Student: The target is Ran guanine nucleotide release factor from Danio rerio.

Target sequence: MSRPLFGGALSAVFPSSVMDISELRQIPDNQEVFAHSQTDQSIIIELLEYQSQVQDADAARYHFEDVAGSNKAIENGTWEVRVVEQVPQSEISMQECSSAWLLSGAQLVSKFNEEAKNTVNVHQCLFRLPQFTTDILMTFNDPVFINPLSSSAAGNMEAIPWTLQDFQGVLQSLRLLDSGVFG

Starting minibinder: SEAREEIEEELDEFFDELEEKGGDISEEQLIALMNHFWLEQFLKYGVSKKEVYEMAIEVAERRGESFENILEKIKNIYKKMQ

Modelled complex:
């Protein structure tokens, strides 16, 4: 389902079972937040300042590690980057970008319950738009089955979770409709 | 702890937003919002989902009668987690 982003300046096609969190609570103006209606999964789109000091191949890792919330999470747990790959330009609709990068990683531990490990797989697509001084970051948060004492996954046996392929469809569909959003 | 205090402050802000929208929220919508809120706190502080729900119940209980319908829904969701 195609959805307008940032007042219609961008658009992307989302899988089924999507709920726009901004309809229910306040979200920062530079973010769009979508949750799976039945699982703990989310997809976040962020408009960030272009980091000109960072080489294209390193920028996805930079953004993954440098977000203020990530700094606190790094102190309380382990972040892991597993793979970073360039997304071919032919596979994306955002032709205005100079490059696109897909990072896969994870957040691995709970501070309050060291005996029960919590894992959130994280996939990020970074679109670099130097002509607009913008880095666009799309994040798929994919919590793995967390300790059976928290049985939300068991209660959703009929739920069909989003897959990495679903996220790849979203990132491939991202399109710029009005560059005035950057200005 | 400092993390707990910060989480409780953010819960109060979240609950203020729910009241401003009239508090007419379905259980499905509340589950999605609570899951997203938990994920934010997990990424910041490493707190478990169960702990966030326990804090949420405590904070909601302090808000009084105007919040009773939401509090009841949070409690029902928490019971199903156990």
């Amino acid at each position: 389902m195609s959805r307008p982003l940032f007042g219609g300046a961008l658009s992307a096609v989302f899988p089924s079972s999507v709920m726009d969190i901004s309809e229910l609570r306040q979200i920062p103006d530079n973010q769009e937040v979508f949750a799976h209606s039945q699982t703990d999964q989310s997809i976040i789109i962020e408009l960030l300042e272009y980091q000109s000091q960072v080489q294209d191949a390193d920028a996805a890792r930079y953004h993954f590690e440098d977000v203020a919330g990530s700094n606190k999470a790094i102190e309380n747990g382990t972040w892991e980057v597993r793979v970073v790959e360039q997304v071919p330009q032919s596979e994306i609709s955002m032709q205005e970008c100079s490059s696109a990068w897909l990072l896969s990683g994870a957040q691995l531990v709970s501070k309050f319950n060291e005996e029960a490990k919590n894992t959130v797989n994280v996939h990020q697509c970074l679109f670099r738009l130097p002509q607009f001084t913008t880095d666009i970051l799309m994040t798929f948060n994919d919590p793995v089955f967390i300790n059976p004492l928290s049985s939300s996954a068991a209660g959703n046996m009929e739920a069909i979770p989003w897959t990495l392929q679903d996220f790849q469809g979203v990132l491939q569909s991202l399109r710029l409709l009005d560059s005035g959003v950057f200005g | 702890s400092e993390a707990r205090e910060e989480i409780e402050e953010e819960l109060d802000e979240f609950f203020d937003e729910l009241e401003e929208k009239g508090g007419d929220i379905s259980e499905e919508q509340l589950i999605a919002l609570m899951n997203h809120f938990w994920l934010e706190q997990f990424l910041k502080y490493g707190v478990s989902k169960k702990e966030v729900y326990e804090m949420a119940i405590e904070v909601a209980e302090r808000r009084g009668e105007s919040f009773e319908n939401i509090l009841e829904k949070i409690k029902n969701i928490y019971k199903k987690m156990q």

Tutor: All structures and binding changes here are a computational model's predictions, not observations.

Student: What does Ala3Val/Tyr45Trp do for the binder in the first round?

Tutor: Predicted binding is weaker, so the starting design remains the incumbent. Position 3 loses its faint contact with target Phe112. Tyr45 grazes target Lys72, Asn76 and Lys111, whereas tryptophan brushes only Asn76. The binder shifts, perhaps to accommodate the larger ring, though either change could be responsible.

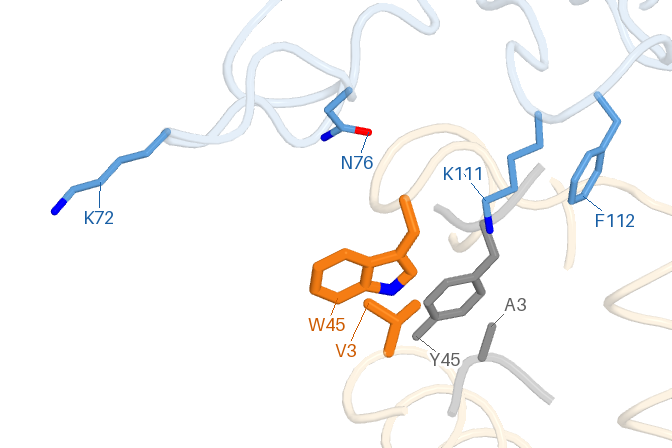
Ala3Val/Tyr45Trp, with old side chains gray, new ones orange, and target Lys72, Asn76, Lys111 and Phe112 blue. The close-ups each come from a single predicted structure, whose polar contacts are dashed; the discussion ignores those that don't recur across predictions.

Student: What about Ile31Arg, in helix 2?

Tutor: It ranks slightly better and becomes the incumbent. Isoleucine has no lasting partner, while arginine hydrogen-bonds to the backbone of target Ser37 and rests against target Gln38. A long hydrogen-bond donor seems to suit this polar loop.

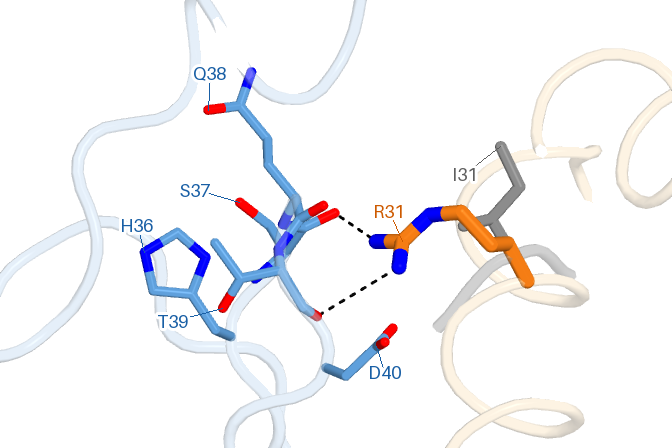
Ile31Arg beside target residues His36 through Asp40.

Student: And His36Phe/Leu43Met, in the same helix?

Tutor: Predicted affinity increases, and both changes are kept. His36 touches target Val33; phenylalanine also reaches target Ser42 and Ile44, plausibly a better match for this largely nonpolar strand surface. Met43 keeps a backbone hydrogen bond to target Asn71 and trades leucine's packing against target Gln107 for another backbone bond. Neither change can take the credit alone.

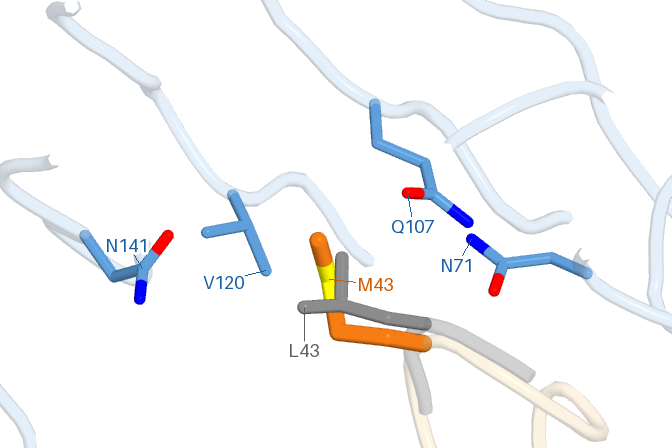
Leu43Met with target Asn71, Gln107, Val120 and Asn141.

Student: How does Glu17Gln/Arg31Gln fare?

Tutor: It ranks about the same, so the incumbent stays. Gln17, in helix 1, lies against target Gln26 and bonds to its backbone, just as glutamate does. Gln31 gives up arginine's bonds to the backbone of target Ser37 and Gln38, with no evident net cost in this pairing.

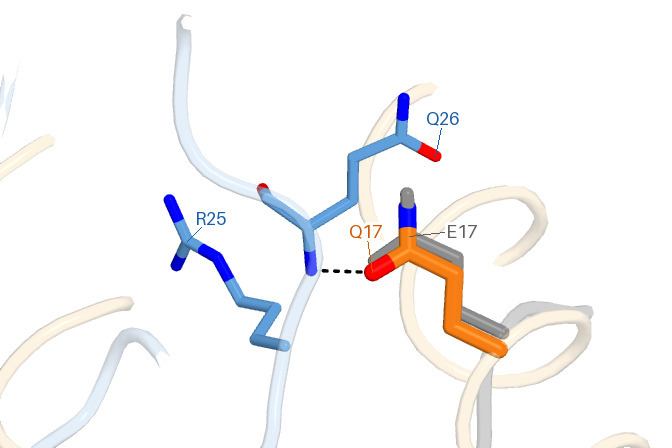
Glu17Gln near target Arg25 and Gln26.

Student: Suppose the pair is Glu17Gln/Lys80Arg?

Tutor: Predicted binding is stronger, making this the incumbent. Position 17 keeps the same contacts with target Gln26, and position 80, in helix 4, merely loses a glancing touch on target Ala153. The contacts don't explain the gain.

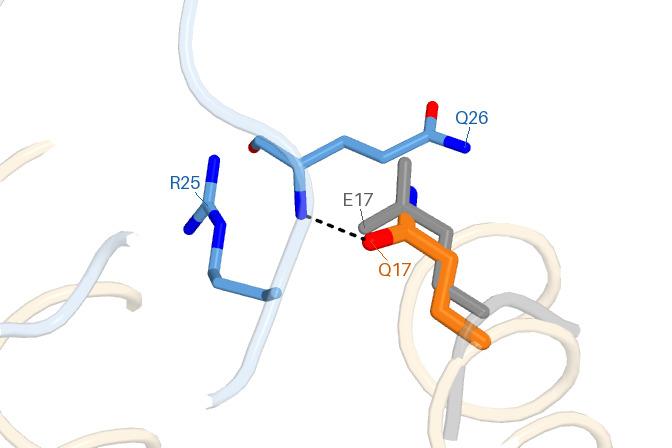
Glu17Gln alongside target Arg25 and Gln26.

Student: What happens with Gly46Met/Arg80Met?

Tutor: It probably ranks worse and is not kept. The binder's loop residue Gly46 only skims the target, whereas methionine presses against target Ala73, Ile74, Gln107, Ser110 and Phe112. Met80 adds a backbone bond to target Ser150. However, binder Gln29 and Ala32 lose target Met19, and binder Phe42 loses target Val109, so the new contacts may come at the expense of existing ones.

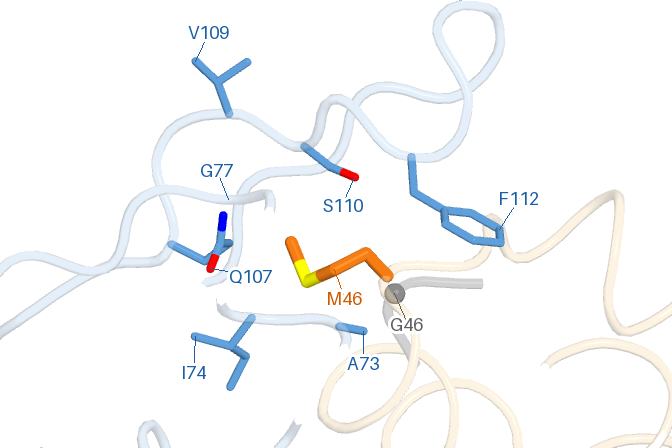
Gly46Met among target Ala73, Ile74, Gln107, Val109, Ser110 and Phe112.

Student: And Gln17Glu/Glu20Ala, in helix 1?

Tutor: Predicted affinity is essentially unchanged, and the incumbent holds. Glu17 retains the contacts with target Gln26 and also leans on target Arg25. Neither residue at position 20 steadily engages the target. This cautions against crediting Gln17 alone for the earlier gain.

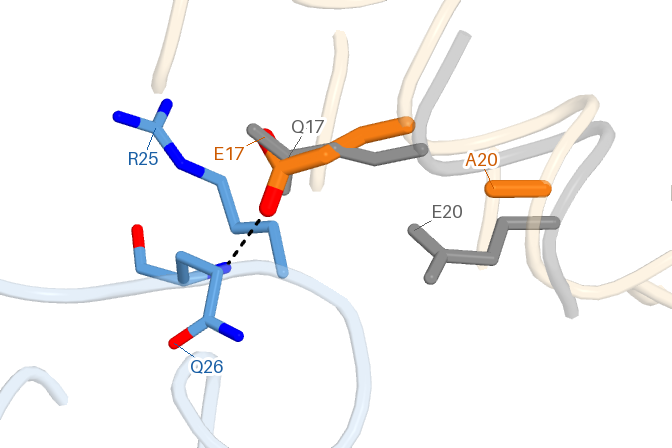
Gln17Glu/Glu20Ala with target Arg25 and Gln26.

Student: What comes of Arg31Gln/Phe42Leu?

Tutor: The pair is computed to be unfavorable and is dropped. Gln31 again lets go of target Ser37 and Gln38. Phe42 covers target Val109, Asn118 and Val120, but the smaller leucine retains only Asn118. The binder moves, and its Lys44 loses a backbone bond with target Ala73. Reduced nonpolar packing may contribute, though this round doesn't isolate it.

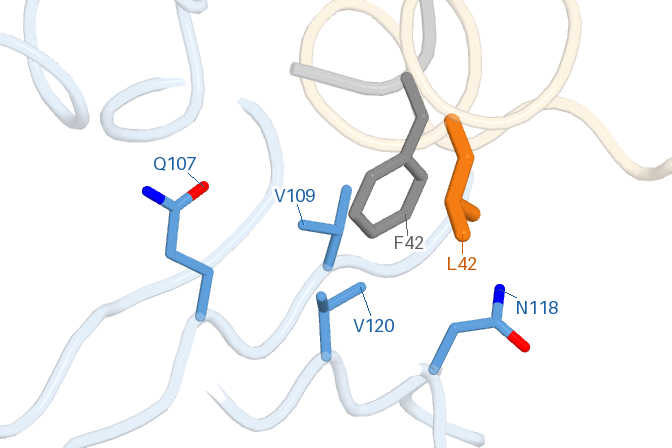
Phe42Leu facing target Gln107, Val109, Asn118 and Val120.

Student: How about Gln17Glu/Met81Glu?

Tutor: It ranks about level with the incumbent, which stays. Position 17 holds target Gln26 either way. Met81 has no stable contact, while Glu81 puts a negative charge near target Asp40. A new salt bridge from binder Arg31 to that aspartate may offset the repulsion.

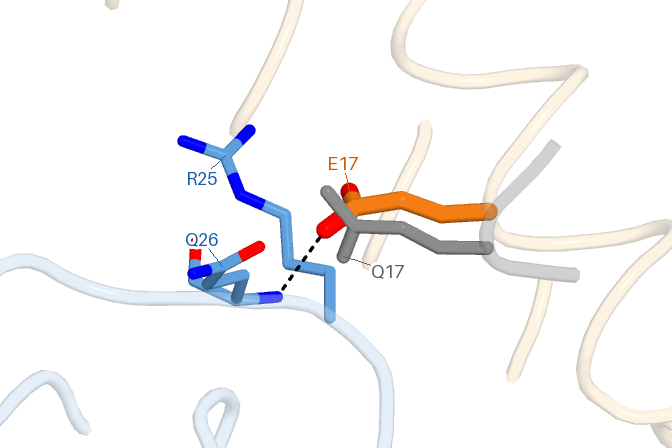
Gln17Glu next to target Arg25 and Gln26.

Student: What does Trp38Ala/Phe42Leu do?

Tutor: Predicted binding is about the same, and neither change is adopted. Alanine gives up tryptophan's packing against target Asp40, Pro143 and Ile146, but binder Leu39 picks up Pro143. Leu42 keeps target Val109 and Asn118 and exchanges target Val120 for Phe145. Such repacking may be why leucine is tolerated in this combination.

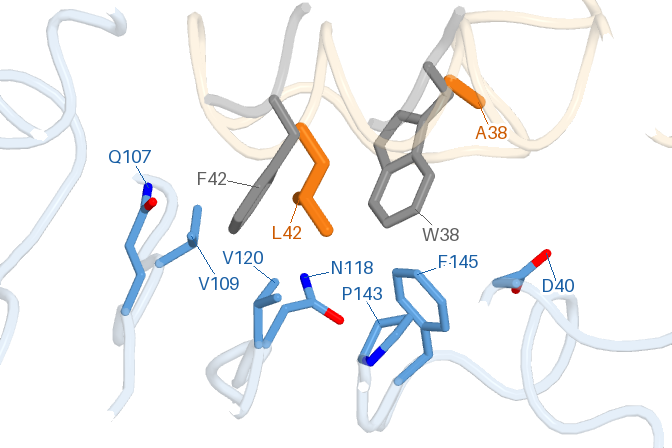
Trp38Ala/Phe42Leu with target Asp40, Val109, Asn118, Val120, Pro143 and Phe145.

Student: And Arg31Gln/Trp38Ala?

Tutor: By the model, it is about as likely to bind, so the incumbent stands. Both positions lose their target contacts, while binder Leu39 gains target Pro143 and binder Phe42 gains target Phe145. Arg31 and Trp38 appear dispensable, perhaps because their neighbors compensate.

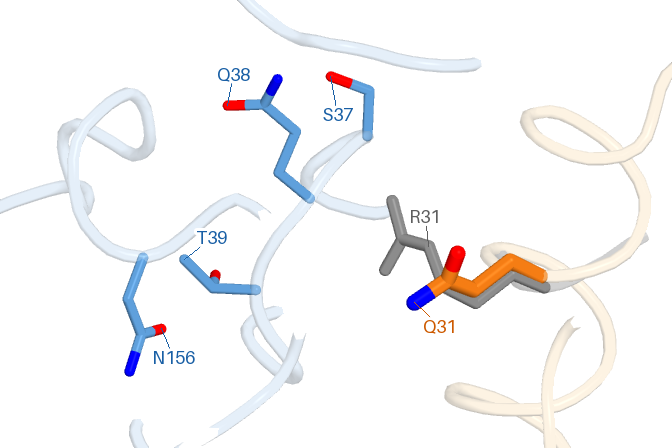
Arg31Gln near target Ser37, Gln38, Thr39 and Asn156.

Student: What does Tyr45Trp do by itself?

Tutor: Predicted affinity decreases, so tyrosine stays. It only brushes target Ala73, while tryptophan settles against target Lys72 and Ala73. But the binder shifts, and its Ala32, Phe36 and Phe42 lose target Met19, Ser42 and Asn118, respectively. The bulkier ring seems to gain local contact by disturbing the rest of helix 2.

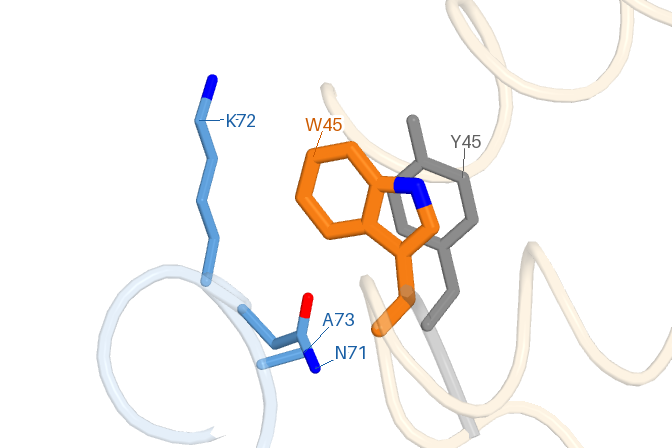
Tyr45Trp beside target Asn71, Lys72 and Ala73.

Student: How does the round with Lys21Asp/Arg31Asn go?

Tutor: That design ranks worse and is set aside. Lys21, in helix 1, bonds to the backbone of target Glu23 and lies against target Leu24; aspartate only grazes Leu24. Asn31 hardly reaches target Ser37, and the binder repositions. Both replacements may be too short, and aspartate's side chain cannot donate a hydrogen bond as lysine's can.

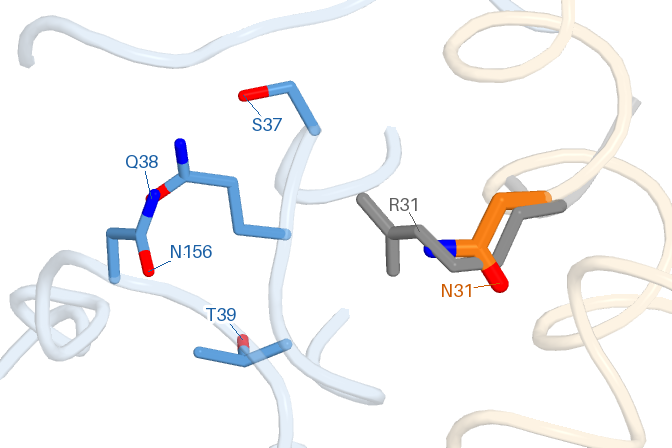
Arg31Asn with target Ser37, Gln38, Thr39 and Asn156.

Student: What about Ala32Met/Tyr45Gln?

Tutor: Predicted binding is far weaker, and the incumbent remains. Met32 keeps alanine's contact with target Met19 and adds target Ser37. Gln45 replaces a light touch on target Ala73 with a backbone bond to target Asn76. Meanwhile, binder Gln29 loses target Met19 and binder Phe36 loses target Ile44. Crowding at 32 is plausible, but so is a cost from removing the ring at 45.

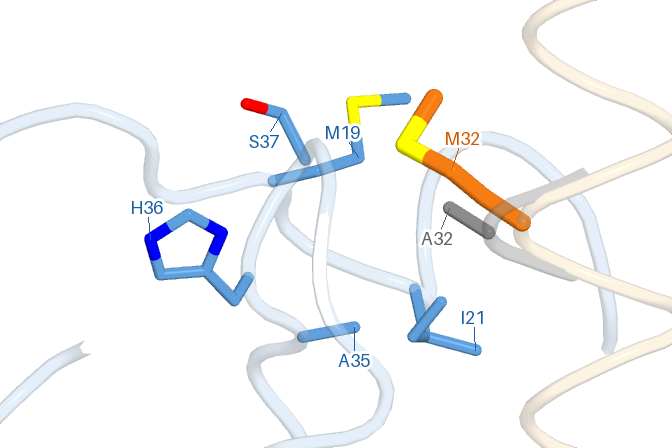
Ala32Met among target Met19, Ile21, Ala35, His36 and Ser37.

Student: And Phe14Ile/Ala60Leu?

Tutor: This pair is computed to be favorable and gives the new incumbent. Phe14 has no persistent contact by this stage, whereas isoleucine rests against target Arg25. Position 60, in helix 3, stays off the target, so any effect there is presumably indirect. Binder Ile25 gains target Leu24 and binder Leu39 gains target Pro143, although binder Glu40 loses its salt bridge to target Arg25. The two contributions cannot be separated.

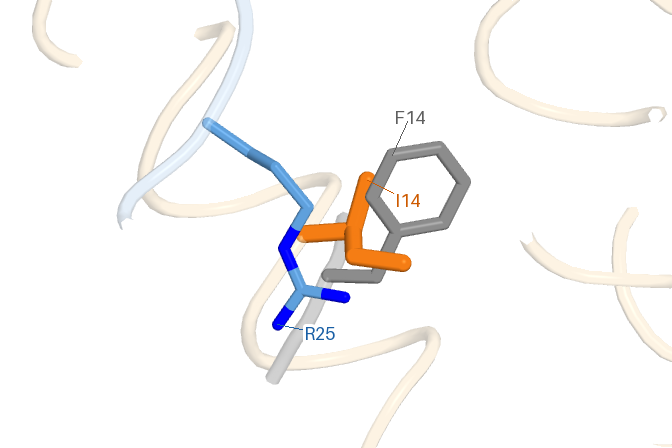
Phe14Ile beside target Arg25.

Student: What follows from Arg63Met/Ile74Leu?

Tutor: Predicted affinity hardly moves, and the pair is not kept. These binder positions, in helices 3 and 4, make no lasting target contact before or after, which fits a neutral result.

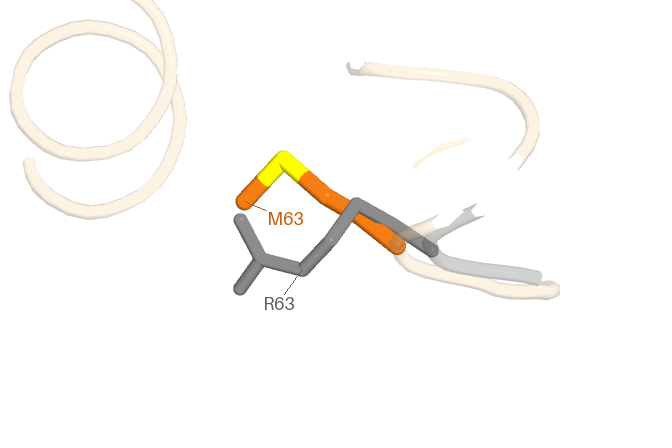
Arg63Met, with no target residue close enough to draw.

Student: How does Trp38Tyr/Phe42Ile compare?

Tutor: It is less likely to bind, by the model, so the incumbent stays. Tyr38 still meets target Asp40, adds target Ala154 and bonds to the backbone of target Ser152. Ile42 keeps target Val109 and Asn118 but trades target Val120 for Ser152. Binder Met43 also loses Val120, so uncovering that nonpolar strand residue may be part of the cost.

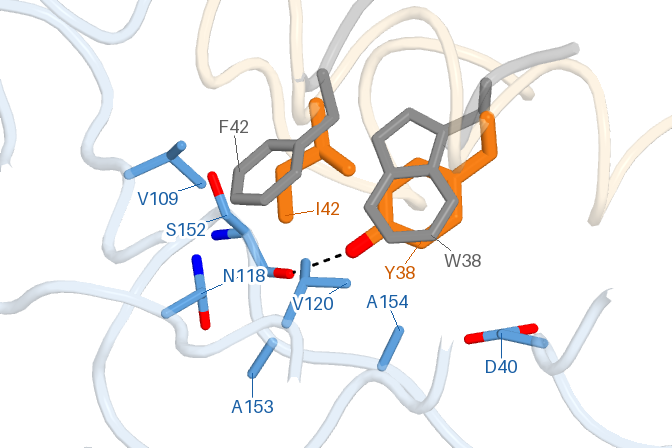
Trp38Tyr/Phe42Ile with target Asp40, Val109, Asn118, Val120, Ser152 and Ala154.

Student: And Gln29Tyr/Leu39Lys?

Tutor: Predicted affinity decreases sharply, and both are discarded. Tyr29 leaves glutamine's partners, target Met19 and Leu24, for target Ile21. Lys39 replaces leucine's packing against target Asn141 and Pro143 with hydrogen bonds to target Ser42 and the backbone of target Asp40. The binder shifts, rearranging the contacts of helix 1. Burying a charge at 39 could be costly, as could the added bulk at 29.

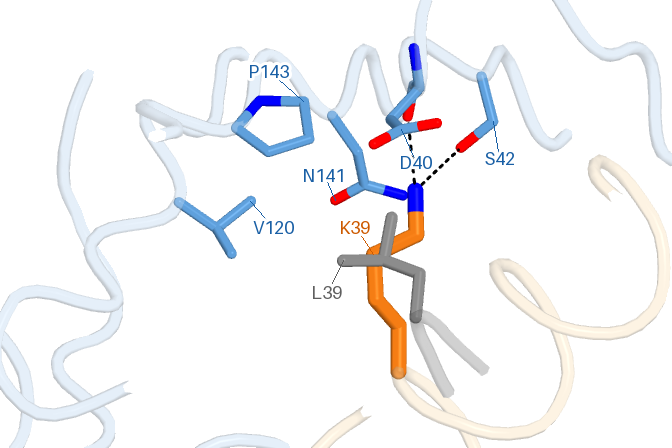
Leu39Lys among target Asp40, Ser42, Val120, Asn141 and Pro143.

Student: What does Ser66Pro do?

Tutor: It ranks about the same, so serine is retained. Proline can stiffen a loop, but neither residue in this binder loop steadily touches the target.

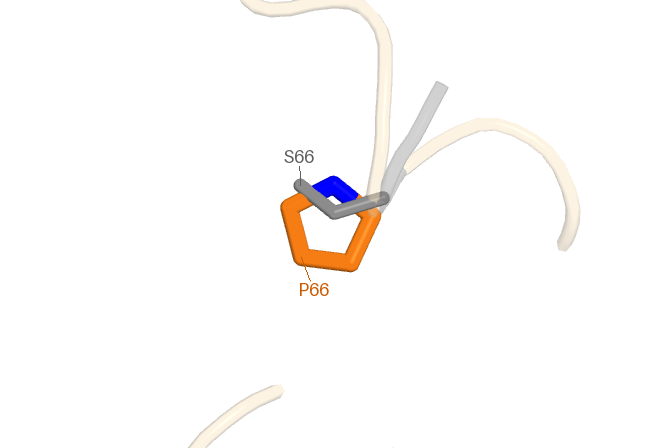
Ser66Pro, with no target residue near enough to show.

Student: Which design is best overall?

Tutor: The incumbent carrying Phe14Ile/Glu17Gln/Ile31Arg/His36Phe/Leu43Met/Ala60Leu/Lys80Arg. It ranks far better than the start, and its interface is predicted with confidence.

Its sequence: SEAREEIEEELDEIFDQLEEKGGDISEEQLRALMNFFWLEQFMKYGVSKKEVYEMAIEVLERRGESFENILEKIKNIYKRMQ

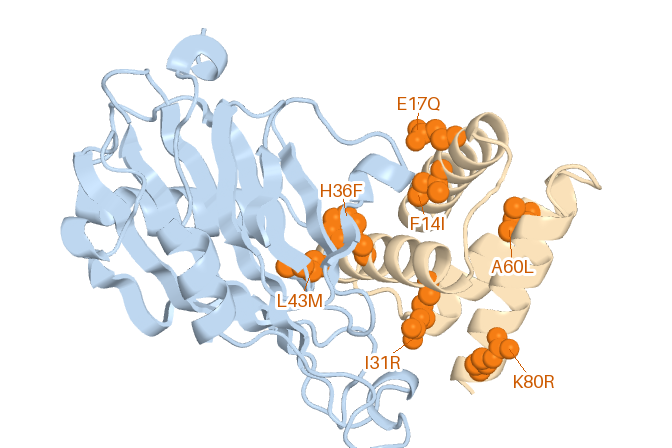
The final complex, with the target pale blue, the binder pale orange and side chains that differ from the start as orange spheres.

Student: So what does this target want from a binder?

Tutor: The predictions favor a nonpolar face on helix 2 laid across the target's strands. Binder Phe36 meets target Ile21, Val33, Ser42 and Ile44, and binder Leu39 meets target Asn141 and Pro143. Further along, binder Phe42 covers target Val109, Asn118 and Val120, while binder Met43 lies against target Gln107 and Val120.

Polar contacts surround that face. Binder Asn35 and Lys49 offer target Asp40 a hydrogen bond and a positive charge, and the backbone of binder Lys44 pairs with that of target Lys72 and Ala73. From helix 1, acidic Glu10 and nonpolar Ile14 engage target Arg25, while Gln17 and Lys21 bond to the target's backbone. Binder Arg31 brings only a slight predicted benefit. Position 17 tolerates glutamate, and position 38 alanine, in the combinations tried.

The predictions disfavor tryptophan at binder position 45. With less certainty about individual causes, since the changes come in pairs, they also argue against bulk at 29, 32 and probably 46, lysine at 39 and aspartate at 21. Phenylalanine is the safer choice at 42, where leucine's result depends on its partner change. Overall, they favor preserving the fit of helix 2 over adding contacts that displace it.